The target was EsV-1-67.

Target sequence: MDRMNQRSAMAYWKLSTIVVVFVGVTSYLSVRAHESSKLPREHILKYSELLREAARASIQSTQDQHPVQSFIDSSKAMCAVNIVSEFLTPHQVKHIMNVDIGEMKEFISKQHDDATSALVQARA

Starting nanobody, numbered sequentially along the chain: QVQLQESGGGLVQAGGSLRLSCAASGRGFSYFVFGWFRQAPGKEREFVAAISSKDGRTKYVDSVKGRFTISRDNSKNTVYLEMNSLKPEDTAVYYCGAELFPADLYLNPLMIDYWGQGTQVTVSS

The predicted pose of the binder on its target:
Amino acid sequence: MDRMNQRSAMAYWKLSTIVVVFVGVTSYLSVRAHESSKLPREHILKYSELLREAARASIQSTQDQHPVQSFIDSSKAMCAVNIVSEFLTPHQVKHIMNVDIGEMKEFISKQHDDATSALVQARA
Amino acid sequence: QVQLQESGGGLVQAGGSLRLSCAASGRGFSYFVFGWFRQAPGKEREFVAAISSKDGRTKYVDSVKGRFTISRDNSKNTVYLEMNSLKPEDTAVYYCGAELFPADLYLNPLMIDYWGQGTQVTVSS
Repeated sequence: MDRMNQRSAMAYWKLSTIVVVFVGVTSYLSVRAHESSKLPREHILKYSELLREAARASIQSTQDQHPVQSFIDSSKAMCAVNIVSEFLTPHQVKHIMNVDIGEMKEFISKQHDDATSALVQARA
Repeated sequence: QVQLQESGGGLVQAGGSLRLSCAASGRGFSYFVFGWFRQAPGKEREFVAAISSKDGRTKYVDSVKGRFTISRDNSKNTVYLEMNSLKPEDTAVYYCGAELFPADLYLNPLMIDYWGQGTQVTVSS
């Protein structure tokens, strides 16, 4: 459980619990999607729209003047990409939508980290 | 917000040349992969060419290979399409599009985040 001090162990425990719940939910939904056979065209359009929204939000976060707004926009982008990742594998996203979701996640994580750091600096 | 503005379209005789420009405004020009698309009357919008923001690699549809050249000028935030040896079948409205995270340079119109307004290219026989 604890790899560092007790406070870090509490944070990792909470994060681990959240991850386990997400993995369980995504596994269940993945099995259900498999049983449904092919992904309907309507769902593909909805996932592509969600990824486009994530991309736009991630760029907007680089242009925001206030750290709070940058954090909100990068968080929106991160949530959208994580939702798509719960239903589609990176291979599926590449094949169906021609999107490198790994590169997208890296960019969004960088913007989110930068916004978080800017928020900490502003409080100081 | 990225905004795209095409220019350079017009009427030209078969065998002639045109240069299209796509001026991009807004921050983040270096993050986008830019592509050119075209739509002839009664047809779907088709991919023409794209250029990578990372290494300048290019991709062309087979029908324009050897005749069209895509390039970008990062100092001017502009993407160009040099069209040579134009044919009547090249007649279309040409659109500039931008996509952030394509896996392949053969860009998917569904994933284009920003479109220009289009510029008409007409090639007379």

All structures and binding changes here were predicted by computation, not measured.

Round 1 made two mutations in the binder's CDR3, p.Asn108Leu and p.Tyr114Phe. The short version: likely better binding than the starting design. Asn108 had only grazed target Asn98, whereas leucine rested against it. At position 114, the ring lay against target Arg56 with or without its hydroxyl. Closer packing by leucine may have helped, but neither mutation was tested alone. The double mutant became the current lead.

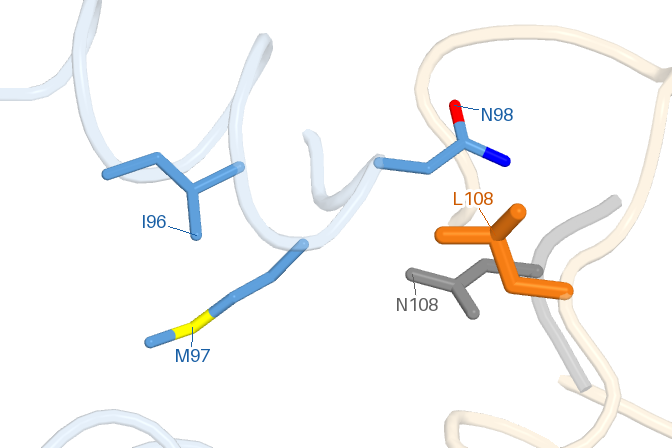
The p.Asn108Leu mutation beside target Ile96, Met97 and Asn98, with the old side chain gray, the new one orange and target residues blue. Dashes in these pictures mark polar contacts in a single prediction; the text goes by what most predictions agree on, which may be fewer bonds.

Round 2 tried p.Leu107Tyr and p.Asp113Phe, also in CDR3. Against the current lead, they were predicted to leave a far poorer binder. Binder Leu107 had skimmed target Asn98, while Asp113 had packed against target Arg52, formed a salt bridge with it and made a backbone hydrogen bond to Arg56. The variant could not be placed reliably on the target, so lost charge pairing and crowding by the new rings remained only possible explanations. Both mutations were dropped.

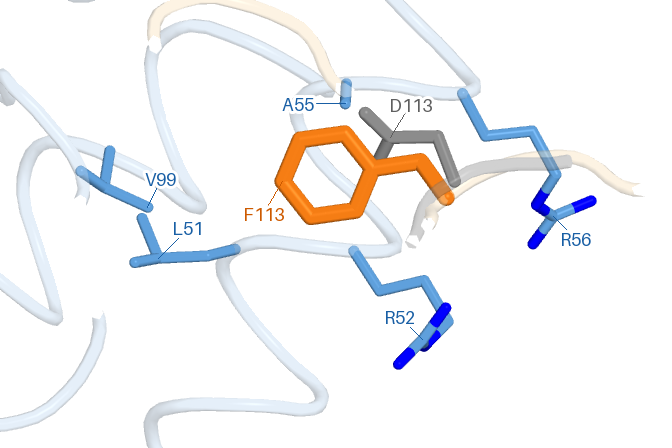
The p.Asp113Phe mutation near target Arg52, Ala55 and Arg56.

Round 3 put p.Phe32Gly into CDR1 and p.Phe101Asn and p.Leu110Ile into CDR3. Predicted affinity fell steeply, and the current lead stayed. Binder Phe101 had nestled among target Ala55, Glu103, Met104 and Phe107, its backbone hydrogen-bonded to that of Asp100. Binder Phe32 had touched target Ile59, and Leu110 target Leu45. No dependable arrangement emerged for the variant. Removing two aromatic rings plausibly stripped away hydrophobic packing, though the blame could not be apportioned.

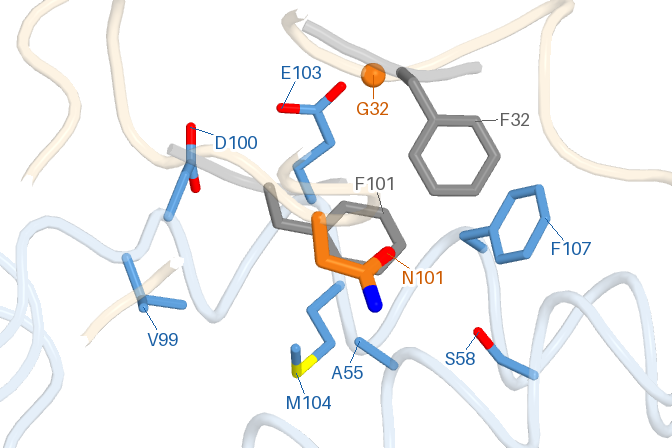
The p.Phe101Asn and p.Phe32Gly mutations laid onto the earlier pose, near target Ala55, Met104 and Phe107.

Round 4 introduced p.Asp113Leu alone, and it was a predicted improvement for binding. Leucine gave up aspartate's salt bridge to target Arg52 and the backbone hydrogen bond to Arg56, but packed against both Arg52 and Ala55. Arginine has a hydrocarbon stem beneath its charged tip, and beside alanine that stem may have offered a good seat for a nonpolar side chain.

The surrounding contacts shifted too. Binder Leu110 gained packing with target Ser48 and a backbone hydrogen bond to Arg52, and binder Met111 reached target Val99. Binder Phe101, Ala103 and Phe114 lost their packing with target Ala55, Asn98 and Arg56, respectively. This variant became the current lead.

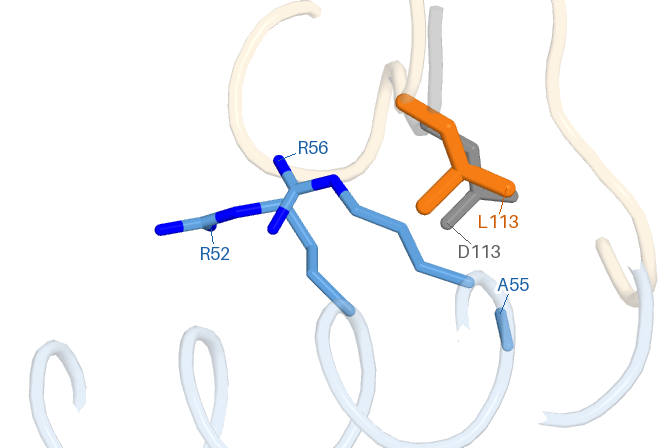
The p.Asp113Leu mutation beside target Arg52, Ala55 and Arg56.

In round 5, a binder carrying p.Ala103Leu and p.Asp104Gln was expected to bind much less strongly than the current lead, and was set aside. In CDR3, Ala103 had sat against target Lys94 and Asp100, and both mutated residues had made backbone hydrogen bonds to target Asn98. Such a close backbone approach may have left little room for longer side chains, but there was no trustworthy model of the complex to show it.

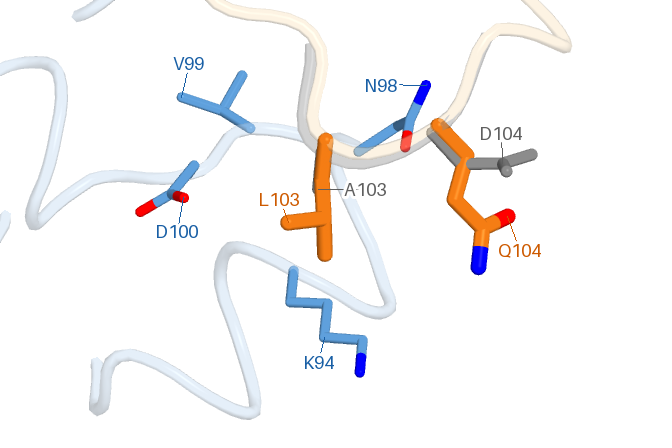
The p.Ala103Leu and p.Asp104Gln mutations near target Lys94, Asn98 and Asp100.

Round 6 changed CDR3 by p.Glu99Asp, p.Phe101Arg and p.Leu110Phe. What followed was a severe predicted impairment of binding, so the current lead stood. Binder Glu99 had only brushed target Asn98 and Val99, while binder Leu110 had engaged target Ser48 and Arg52. Arginine at 101 put a charge in place of the ring that had met target Met104 and Phe107. That seemed a poor match despite nearby target Glu103, although the variant's placement was uncertain and the other mutations could have contributed.

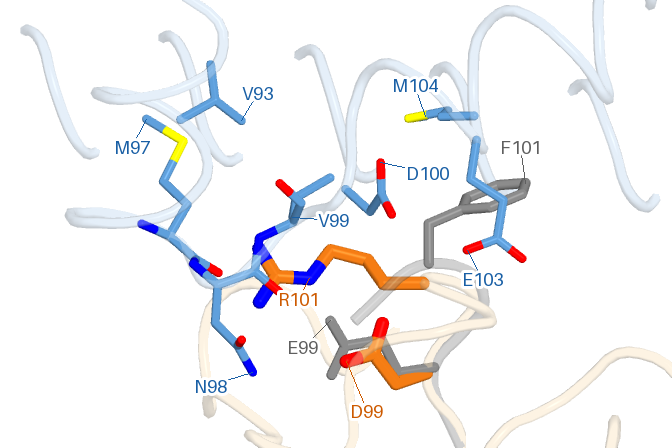
The p.Phe101Arg and p.Glu99Asp mutations laid onto the earlier pose, near target Asn98, Val99, Glu103 and Met104.

Round 7 tested p.Arg27Asn in CDR1. In short, binding was likely unchanged, and the current lead was kept. Asparagine lay against target Gln63 as arginine had, suggesting that this contact needed neither a long side chain nor a positive charge.

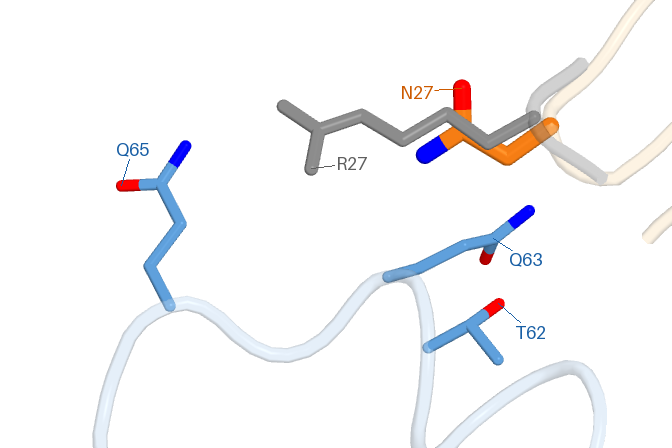
The p.Arg27Asn mutation beside target Thr62, Gln63 and Gln65.

Round 8 tried p.Arg27Leu, which was predicted to leave the binder about level with the current lead. Leucine kept the packing against target Gln63 and added a backbone hydrogen bond to it. The extra bond brought no evident benefit, and the mutation was not carried forward.

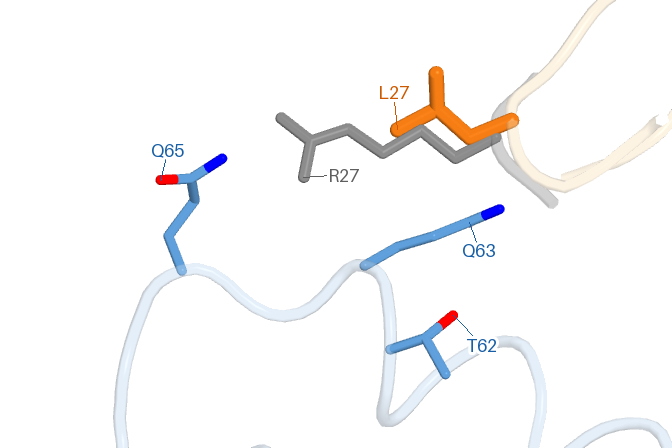
The p.Arg27Leu mutation beside target Thr62, Gln63 and Gln65.

When round 9 put p.Tyr31Lys and p.Leu113Met into the current lead, predicted affinity fell, and neither was retained. In CDR1, Tyr31 had rested on target Phe107, which lysine scarcely reached. Methionine at 113 kept contact with target Ala55 but traded Arg52 for Arg56. Elsewhere, binder Leu100 lost target Ala55, while binder Ala103 regained packing with target Asn98. Either the loss of an aromatic pairing or the repacking around a more flexible methionine could have explained the decline.

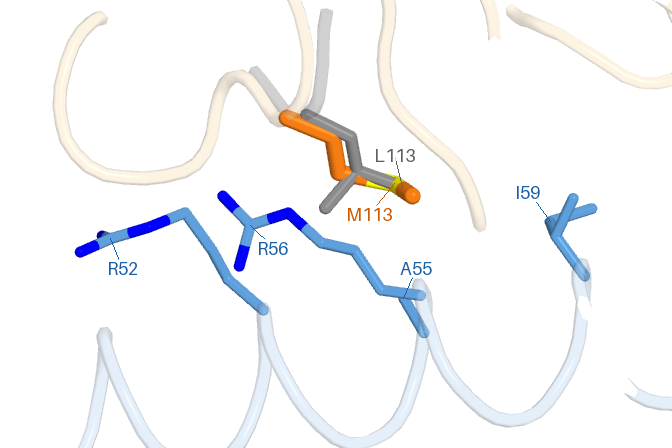
The p.Leu113Met mutation near target Arg52, Ala55, Arg56 and Ile59.

Introduced into CDR1 in round 10, p.Gly26Asp was a roughly neutral change for modelled binding. Glycine had made only glancing contact with target Gln63, and aspartate formed a hydrogen bond to it. Polar groups give up bonds with water to pair with each other, which may have offset the gain. The current lead kept its glycine.

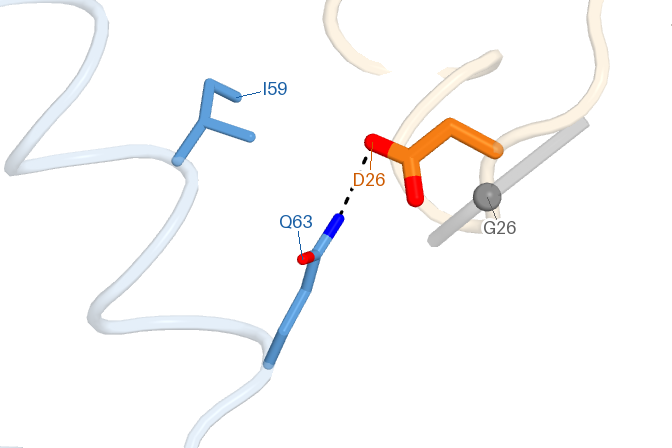
The p.Gly26Asp mutation near target Ile59 and Gln63.

With p.Arg27Phe in round 11, the binder was expected to bind about as strongly as the current lead, which stayed in place. The ring touched target Thr62 as well as Gln63, arginine's partner. Charged, polar, aliphatic and aromatic residues had now fared alike at position 27, suggesting that its side chain contributed little.

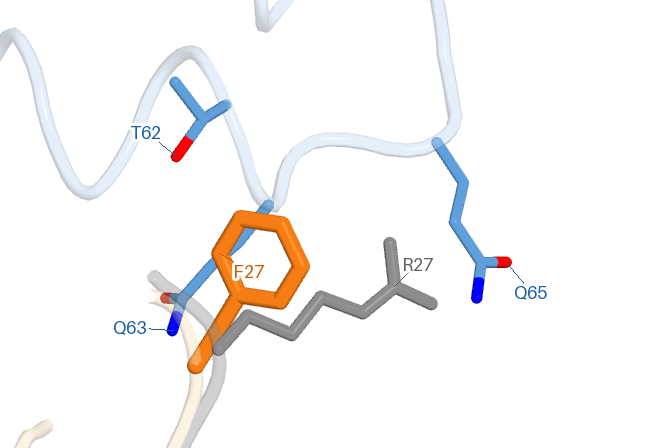
The p.Arg27Phe mutation beside target Thr62, Gln63 and Gln65.

Round 12 altered CDR3 by p.Glu99Trp, p.Phe101Met and p.Asp104Ser. A large predicted loss of binding followed, and the current lead was unchanged. Tryptophan added bulk where glutamate had lightly touched target Asn98 and Val99, and serine replaced a residue with a backbone hydrogen bond to that asparagine. Methionine was nonpolar but lacked the flat ring that had fitted against target Glu103, Met104 and Phe107. Shape may therefore have mattered, but without a credible bound structure the cause stayed open.

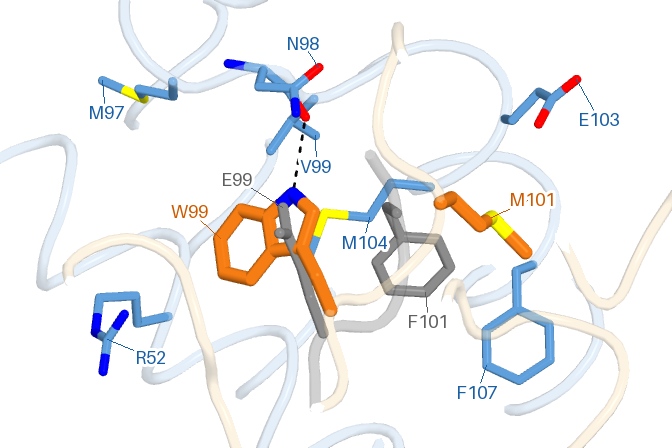
The p.Phe101Met and p.Glu99Trp mutations near target Asn98, Val99, Met104 and Phe107.

Round 13 combined p.Arg27Trp, p.Phe101Trp and p.Leu113Tyr. Against the current lead, they were predicted to give a far poorer binder, and all were discarded. Trp27 touched target Thr62 instead of Gln63, Trp101 kept phenylalanine's contacts and added target Ala55, and Tyr113 kept target Arg52 and Ala55. Binder Ala103 and Phe114 gained packing with target Asn98 and Ile59, respectively. However, binder Leu100 lost target Ala55, and Leu110 and Met111 both lost target Ser48. Larger rings may have displaced their neighbors, but the contacts did not explain so large a drop.

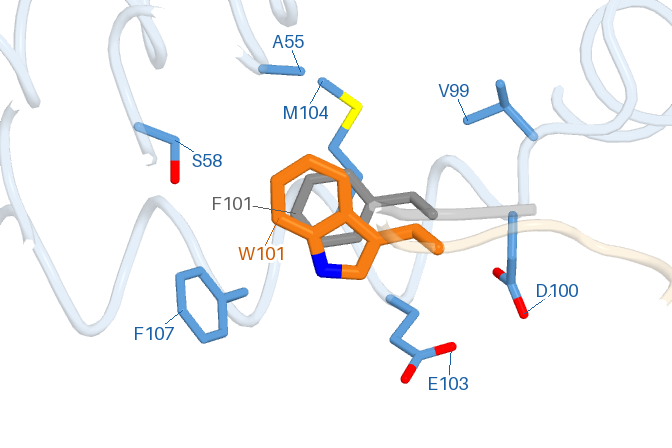
The p.Phe101Trp mutation among target Ala55, Glu103, Met104 and Phe107.

Round 14 put p.Asp104Thr, p.Leu108Asn and p.Phe114Tyr into CDR3, and predicted affinity rose, making this the current lead. Threonine, small and bearing a hydroxyl, kept the backbone hydrogen bond to target Asn98 and added a further hydrogen bond to it. The other mutations reversed round 1: Asn108 only skimmed target Met97 and Asn98, where leucine had packed, while Tyr114 restored packing against target Arg56. Binder Phe101, Ala103 and Met111 also gained packing with target Ala55, Asn98 and Leu51, respectively. Threonine's new bond was a plausible contributor, but its effect was not separated from the reversions.

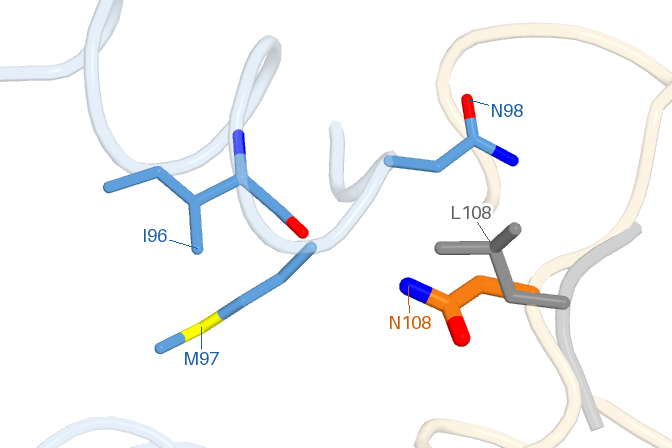
The p.Leu108Asn mutation beside target Ile96, Met97 and Asn98.

Round 15 introduced p.Lys54Arg in CDR2 and p.Tyr106Arg in CDR3, together an essentially neutral change for predicted binding. Arg54 preserved lysine's salt bridge with target Glu103, and Arg106 preserved the backbone hydrogen bond to target Asn98. Presumably the first contact needed only a positive charge and the second depended little on the side chain. The current lead took up neither mutation.

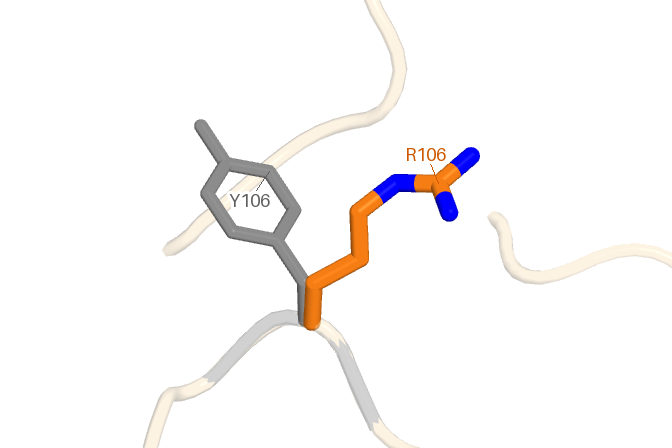
The p.Tyr106Arg mutation, with no target residue close enough to be drawn.

The best design overall came from round 14. It differed from the start only by p.Asp104Thr and p.Asp113Leu, yet was predicted to bind far better, with a confidently modelled interface.

Final sequence: QVQLQESGGGLVQAGGSLRLSCAASGRGFSYFVFGWFRQAPGKEREFVAAISSKDGRTKYVDSVKGRFTISRDNSKNTVYLEMNSLKPEDTAVYYCGAELFPATLYLNPLMILYWGQGTQVTVSS

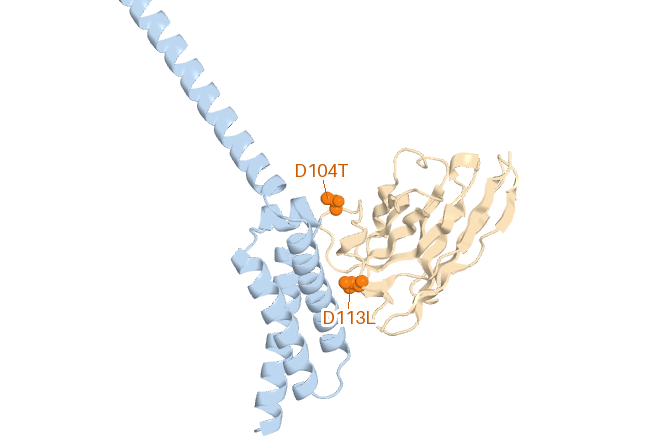
The whole final complex, with the target pale blue, the binder pale orange and side chains that differ from the start as orange spheres.

For this target, the predictions favored a largely nonpolar CDR3 face. Binder Leu100, Leu110, Met111, Leu113 and Tyr114 covered the target's helical surface from Ser48 to Ile59, while binder Phe101 reached target Ala55, Glu103, Met104 and Phe107. The clearest preference was leucine over aspartate at binder position 113, even at the cost of a salt bridge. At the target loop around Asn98, the favored design used backbone hydrogen bonds from binder positions 103, 104 and 106, with a small alanine at 103 and threonine at 104. It also kept an aromatic residue at binder position 31 against target Phe107, and a positive charge at 54 opposite target Glu103.

Single mutations at binder positions 26 and 27 offered no predicted gain. The predictions argued against replacing Phe101, enlarging Ala103, removing the rings at 31 and 32, or putting an aromatic ring at 113, though each of these warnings came from mutations made in combination.